The target was the GntR-family DNA-binding transcriptional regulator YhcF from Clostridium: MNLELKNFEFNDKESIYLQIIELIKKSIALGELKSGDKLPSVREMSTALGVNPNTLQRAYGELERLGITYTKRGMGSFVNETDDSADSLKEDMVYDIARKFLKEMKSMGIEKREAIKIIKELEEE

The starting binder was a 119-residue nanobody: QVQLQESGGGLVQAGGSLRLSCAASGFPSHFAWYGWYRQAPGKEREFVAWINAVGVTKYADSVKGRFTISRDNAKNTVYLQMNSLKPEDTAVYYCARYYVSSLYGEDYWGQGTQVTVSS

The two are predicted to dock like this:
Amino acid sequence: MNLELKNFEFNDKESIYLQIIELIKKSIALGELKSGDKLPSVREMSTALGVNPNTLQRAYGELERLGITYTKRGMGSFVNETDDSADSLKEDMVYDIARKFLKEMKSMGIEKREAIKIIKELEEE
Amino acid sequence: QVQLQESGGGLVQAGGSLRLSCAASGFPSHFAWYGWYRQAPGKEREFVAWINAVGVTKYADSVKGRFTISRDNAKNTVYLQMNSLKPEDTAVYYCARYYVSSLYGEDYWGQGTQVTVSS
Repeated sequence: MNLELKNFEFNDKESIYLQIIELIKKSIALGELKSGDKLPSVREMSTALGVNPNTLQRAYGELERLGITYTKRGMGSFVNETDDSADSLKEDMVYDIARKFLKEMKSMGIEKREAIKIIKELEEE
Repeated sequence: QVQLQESGGGLVQAGGSLRLSCAASGFPSHFAWYGWYRQAPGKEREFVAWINAVGVTKYADSVKGRFTISRDNAKNTVYLQMNSLKPEDTAVYYCARYYVSSLYGEDYWGQGTQVTVSS
């Protein structure tokens, strides 16, 4: 079992199954789950996260539909074995974060040019 | 913004072929799911075919064996090859893109392209 599951906390504002999808996507992007690795079973994950198995089945089904994982009948779910899946997934997730940031800044009346200026001023971490 | 632009529709005789294209613009999308849907006049929009990031496909029974979906990830483009067309295939065809994130999840739809199959 991945040790980061012990520290994971769901927020109350977003769908649980989407947060499970993001957890698994992030684990792959960071190299904690590698190409060809077996995902925890629905039962194991349900126990570790305290989540209804039906919600996990939905999340796992969506990961397969997206092409992030595949299922071997009778064997479980596995990370797809594409050589650059981790890099590709990380790129998708990073761009998604950046777009959401710009969307939220725009909703507060801050256009892209000003948002970039703010980022430049924040050189932390 | 993500935008989808369909092309390749038109008028064709029954038994003929058309190839639809859907060009996606905007952010990179290595793990997006793409689909084709169609809507005939007075009917609900119906599923035609989908393809995922690794090339797995699924088809509606009514088009299986006649239509082929494919994608070119380098060009962010999805294709629908339609062979052995029938008058009942007449519809507006829509490209859809599905992407999921806990930060947001949105379906994106194109404007549609008209396919008309004459007898």

The site was mostly helical. On the target, it took in Tyr17, Leu18, Glu22 and Lys25, a stretch from Arg58 to Ile68, the loop residues Asn80 and Thr82, and a charge-rich helical surface from Ser85 to Lys103. Numbering is sequential along each chain and follows no antibody scheme. Every structure and outcome described here was computed, and none was measured.

## Design 1: F31Y

Once F31Y was introduced, the nanobody became a weaker predicted binder. The substitution added a hydroxyl to an aromatic ring in CDR1, the first binding loop. Neither this design nor the start could be placed reliably on the target, so no contacts explained the decline. The start remained the parent sequence, meaning the best so far, on which the next design was built.

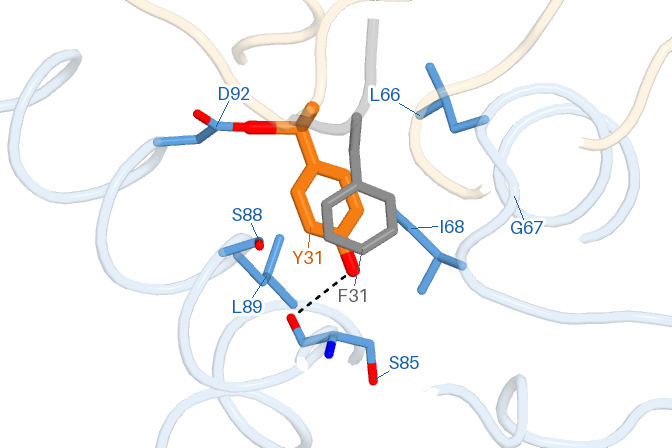
F31Y is shown with the old side chain in gray, the new one in orange and target residues, including Ile68, Leu89 and Asp92, in blue. Each close-up shows one of several predicted models, with close polar atoms joined by dashes; the text counts only contacts that most of the models share.

## Design 2: H30N

In the H30N variant, the predicted interaction with the target was weakened. A smaller amide replaced the imidazole ring in CDR1, but the binding geometry was still too uncertain to suggest a cause. The binder kept His30.

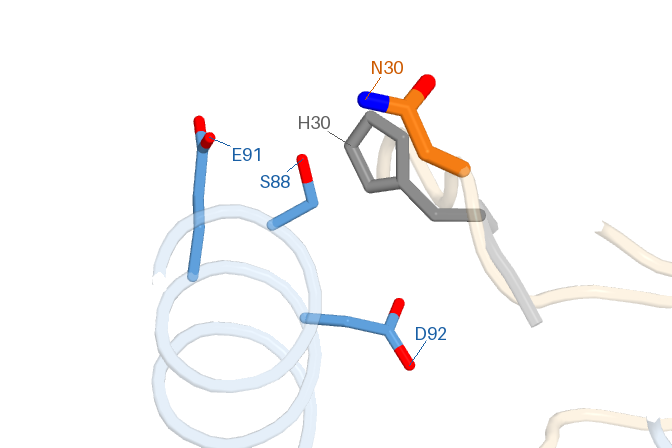
H30N is shown with target Ser88, Glu91 and Asp92.

## Design 3: Y99N

The Y99N change seemed to do nothing for predicted binding. Asn99, replacing an aromatic residue in the binder's CDR3, found no consistent partner on the target, and the parent sequence stayed as it was.

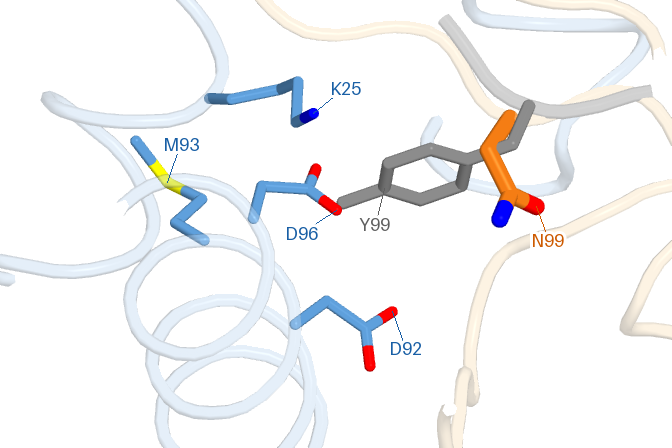
Y99N is shown with target Lys25, Asp92, Met93 and Asp96.

## Design 4: W33L

With W33L in place, the nanobody was predicted to bind far more tightly. Where the parent sequence had lacked a well-defined placement, Leu33 in CDR1 now rested against target Arg65. Leucine can pack along the hydrocarbon portion of an arginine, and the bulkier tryptophan may have kept the loop from settling there. W33L was carried forward.

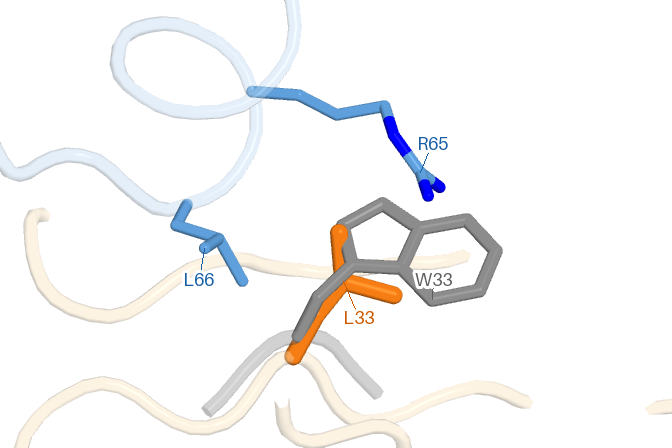
W33L is shown with target Arg65 and Leu66.

## Design 5: F31Y

In the F31Y variant of this new parent sequence, the modelled interaction was preserved. Binder Phe31 had nestled among target Gly67, Ile68, Ser85, Ser88 and Leu89, with a backbone hydrogen bond to Asp92. Tyrosine kept all but the Ser85 contact, while binder Tyr99 lost its packing against target Asp92. The hydroxyl offered no evident advantage and was not kept.

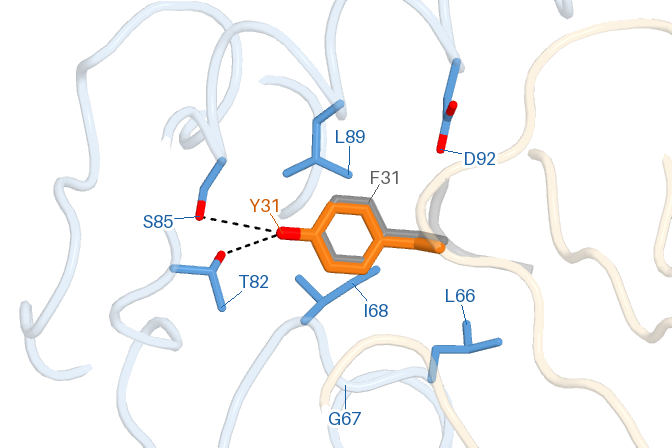
F31Y is shown with target residues including Gly67, Ile68, Ser85 and Leu89.

## Design 6: S102G and G105E

Together, the S102G and G105E changes seemed to help predicted binding. In CDR3, Gly102 gave up serine's packing against target Glu22 but retained the backbone hydrogen bond to it. Binder Glu105 grazed target Tyr17, Leu18 and Arg58, where glycine had made no lasting contact. Nearby, binder Leu103 gained packing against target Asp96 and Ile97, and binder Tyr104 against Asp96.

Moving the flexible glycine may have let the loop reseat itself, and an acid plausibly suited the neighborhood of target Arg58. Neither substitution was tried alone, so the credit could not be divided. Both entered the parent sequence.

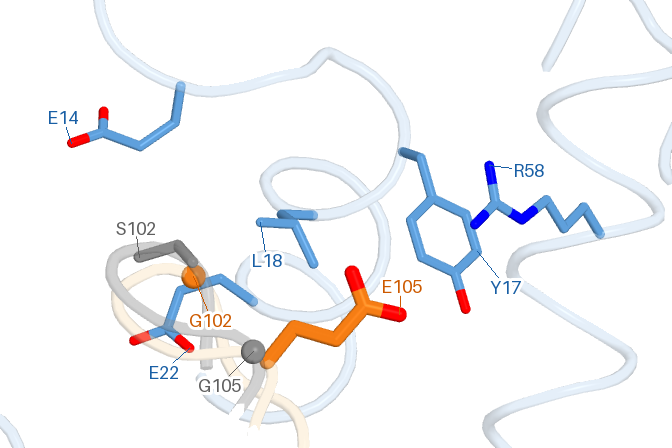
S102G and G105E are shown with target Glu14, Tyr17, Leu18, Glu22 and Arg58.

## Design 7: G102E

Once G102E was introduced, predicted binding became neither tighter nor weaker. Binder Glu102 kept the backbone bond to target Glu22, added a hydrogen bond to Asn11, and lay against Glu14, Gln19 and Glu22. It also brought a negative charge close to that of Glu22, which may have cancelled the benefit of the added contacts. Glycine was retained.

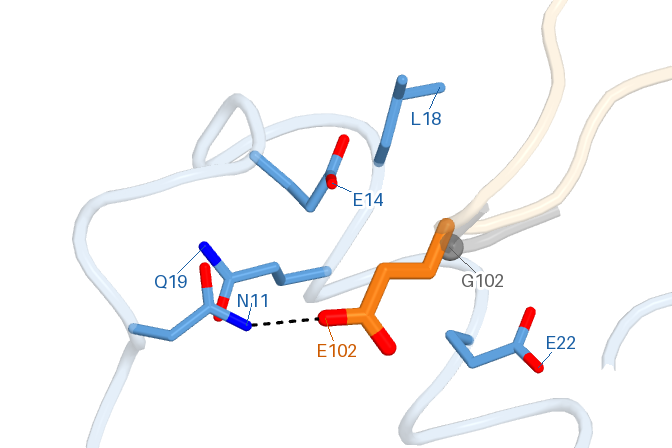
G102E is shown with target residues including Asn11, Glu14, Gln19 and Glu22.

## Design 8: F31Y

When F31Y was combined with the altered CDR3, the computed interaction was again preserved. Binder Tyr31 exchanged phenylalanine's packing against target Ser85 for a hydrogen bond and held the other contacts. A hydroxyl must shed water to make such a bond, which could explain the even trade. The binder kept Phe31.

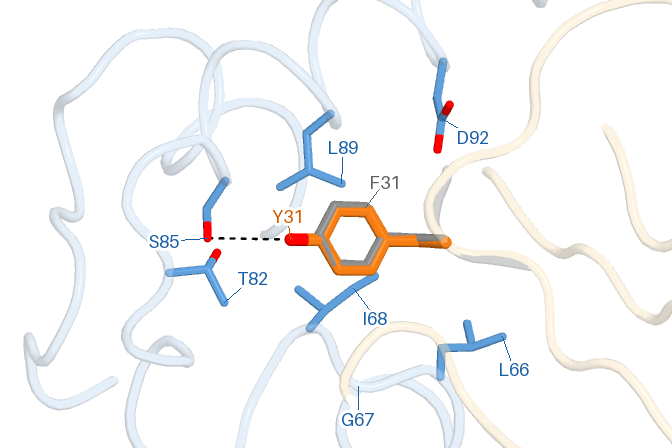
F31Y is shown with target residues including Ile68, Ser85, Leu89 and Asp92.

## Design 9: V54Y

The V54Y change seemed to leave predicted affinity where it was. In CDR2, Val54 had touched target Asn80, and the larger tyrosine also reached Gly67 and Thr82. Binder Asn52 gained a hydrogen bond to the backbone of target Glu64. Covering more of these target loops apparently added little, and valine stayed.

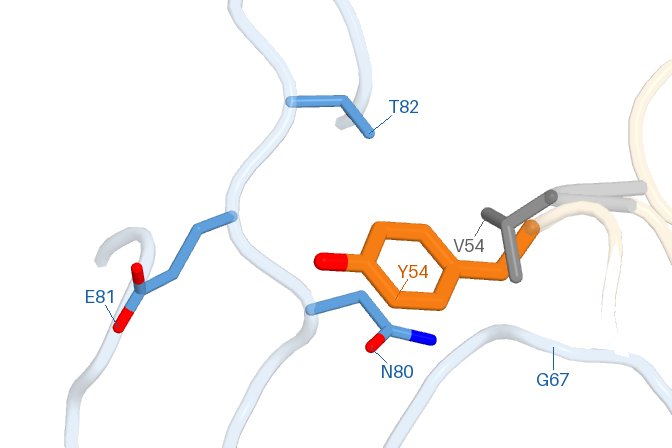
V54Y is shown with target Gly67, Asn80, Glu81 and Thr82.

## Design 10: P28A

With P28A introduced, the nanobody was expected to bind about as well as before. Shortening this CDR1 residue removed its packing against target Tyr95. Binder Phe27 also lost its contact with target Arg99, and binder Ser101 its hydrogen bond to target Asp96. Perhaps in compensation, binder Tyr104 traded a hydrogen bond to the backbone of target Lys100 for bonds to Asp96 and Arg99. The substitution was not carried forward.

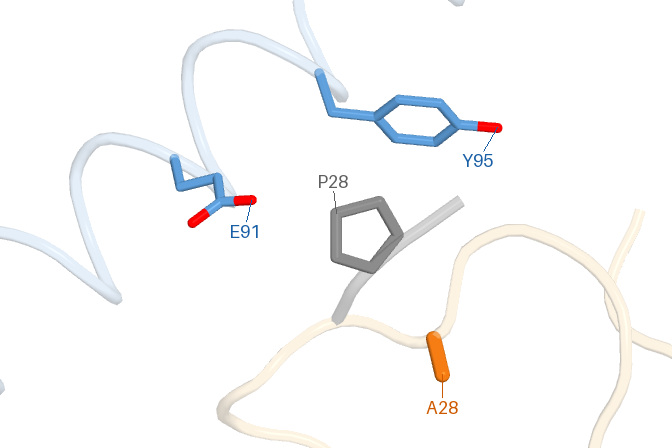
P28A is shown with target Glu91 and Tyr95.

## Design 11: Y98K

In the Y98K variant, the predicted interaction held steady. Tyr98 in CDR3 had lain against target Glu62, Arg65 and Leu66. Lysine instead formed a salt bridge with Glu62, but sat near the positive charge of Arg65. That repulsion and the lost packing may have offset the new attraction, and the parent sequence kept tyrosine.

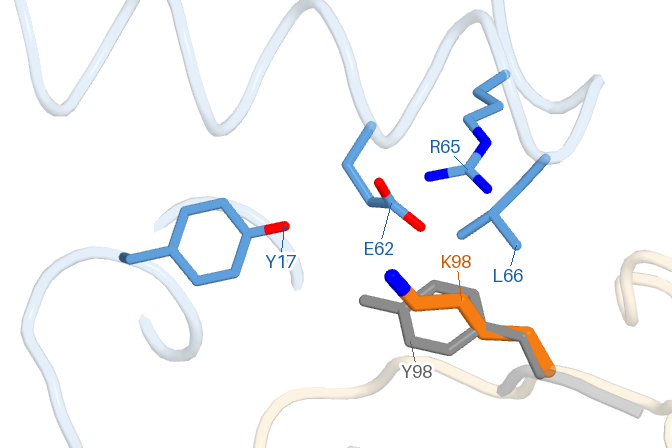
Y98K is shown with target Tyr17, Glu62, Arg65 and Leu66.

## Design 12: H30Y

The H30Y change appeared to make no difference to modelled binding. Binder His30 had packed against target Ser88, Glu91 and Asp92 and hydrogen-bonded to Glu91. Tyrosine retained only the Ser88 packing and the bond from its own backbone to Asp92, suggesting that histidine's other contacts were dispensable. The parent sequence was unchanged.

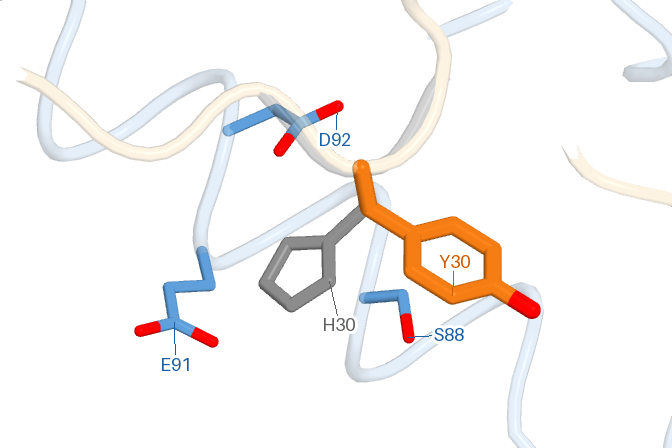
H30Y is shown with target Ser88, Glu91 and Asp92.

## Design 13: Y104G

Once Y104G was introduced, the nanobody became a tighter predicted binder. Tyr104 in CDR3 had leaned on target Asp96 and Arg99 and hydrogen-bonded to the backbone of Lys100, whereas glycine merely brushed target Leu18.

The neighboring contacts shifted too. Binder Glu105 gained a hydrogen bond to target Tyr17, binder Leu103 exchanged target Ile97 for Arg99, and binder Ser101 went from hydrogen bonding with target Asp96 to packing against it. Removing the ring and freeing the backbone may have improved the fit of the whole loop. Y104G joined the parent sequence.

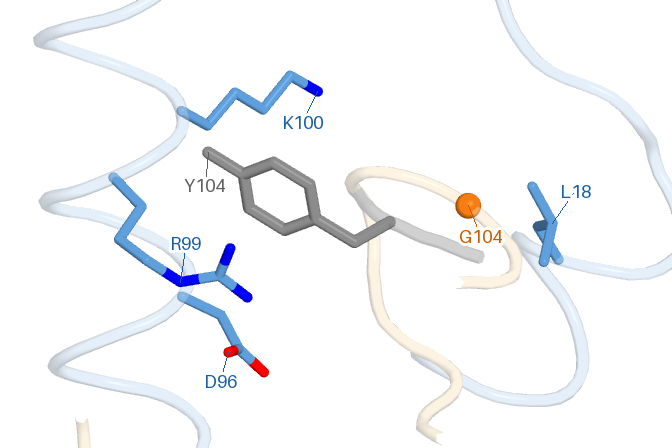
Y104G is shown with target Leu18, Asp96, Arg99 and Lys100.

## Design 14: Y98F

In the Y98F variant, the computed interaction was maintained. Without its hydroxyl, this binder residue lost a hydrogen bond to target Glu62, and its packing against Glu62, Arg65 and Leu66 dwindled to a glancing contact with Leu66. Taken with Y98K, this suggested a tolerant position despite tyrosine's apparently good fit. The substitution was not kept.

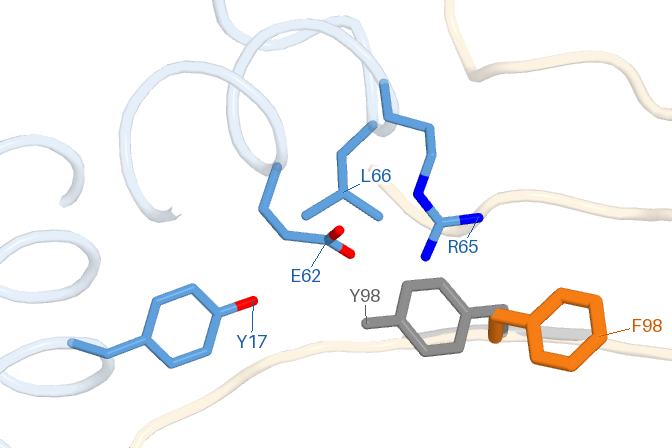
Y98F is shown with target Tyr17, Glu62, Arg65 and Leu66.

## Design 15: S29Q

The S29Q change seemed to improve predicted binding. Ser29 in CDR1 had only skimmed target Asp92, and the longer glutamine lightly touched both Asp92 and Arg99. Binder Phe27 regained packing against target Tyr95, which had been lost with Y104G. A neutral amide can suit a surface of mixed charge, although such faint contacts did not fully explain the gain. S29Q was carried forward.

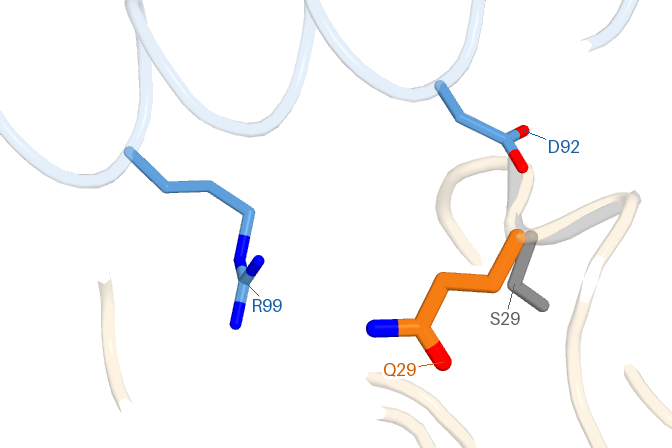
S29Q is shown with target Asp92 and Arg99.

## Design 16: H30N

Once H30N was introduced into this parent sequence, the nanobody was predicted to bind neither more tightly nor more weakly. Binder Asn30 kept histidine's hydrogen bonds and added others to target Asp92 and the backbone of Ser88, but no longer packed against Glu91. Binder Gln29 gained packing against target Asp92 and Tyr95 and a hydrogen bond to Asp96. Meanwhile, binder Phe27 lost target Tyr95 and Arg99, and binder Pro28 lost target Glu91. These gains and losses apparently balanced, and histidine stayed.

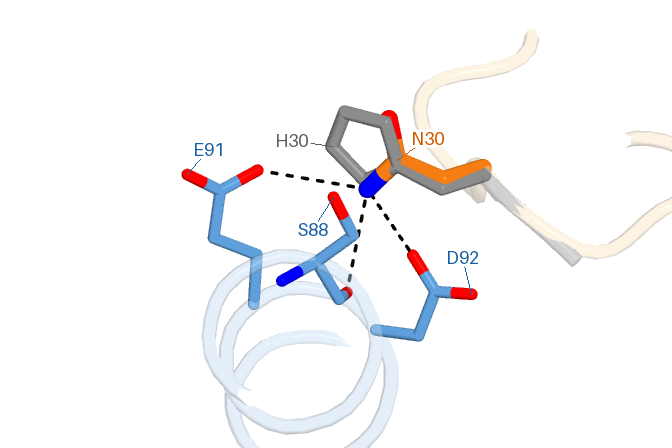
H30N is shown with target Ser88, Glu91 and Asp92.

## The best design and the target's preferences

Design 15 ranked highest in the series, with predicted binding far better than that of the start. It carried S29Q, W33L, S102G, Y104G and G105E: QVQLQESGGGLVQAGGSLRLSCAASGFPQHFALYGWYRQAPGKEREFVAWINAVGVTKYADSVKGRFTISRDNAKNTVYLQMNSLKPEDTAVYYCARYYVSGLGEEDYWGQGTQVTVSS

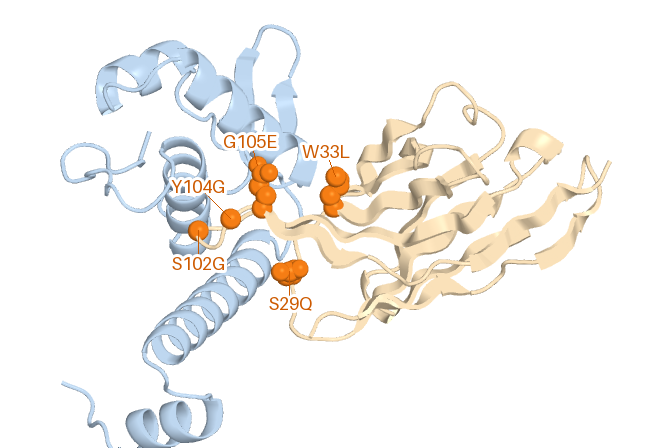
The whole final complex is shown with the target in pale blue, the binder in pale orange and the side chains that differ from the start as orange spheres.

In this confidently modelled interface, CDR1 set Phe27 and Pro28 against target Tyr95 and Phe31 against target Ile68 and Leu89, while the backbones of binder His30 and Phe31 bonded to target Asp92. Binder Leu33, Trp50, Asn52 and Tyr98 gathered around target Arg65. In CDR3, the backbones of Val100 and Gly102 bonded to target Lys25 and Glu22, respectively, and binder Tyr99, Ser101 and Leu103 covered target Asp96. Binder Glu105 formed a salt bridge with target Arg58, as did binder Glu106 with target Arg99.

Above all, the predictions favored leucine over bulky tryptophan at binder position 33. They also favored glycine at 104, glycine at 102 together with glutamate at 105, and glutamine at 29. Phenylalanine sufficed at 31 and histidine at 30, since F31Y and H30N were unfavorable in the starting sequence and merely neutral later. Positions 28, 54 and 98 tolerated the alternatives tried.

The main features to avoid, by these predictions, were the large rings at binder positions 33 and 104. Nothing was gained by placing an acid beside target Glu22 or a base beside target Arg65, and extra contacts alone were a poor guide to a better design.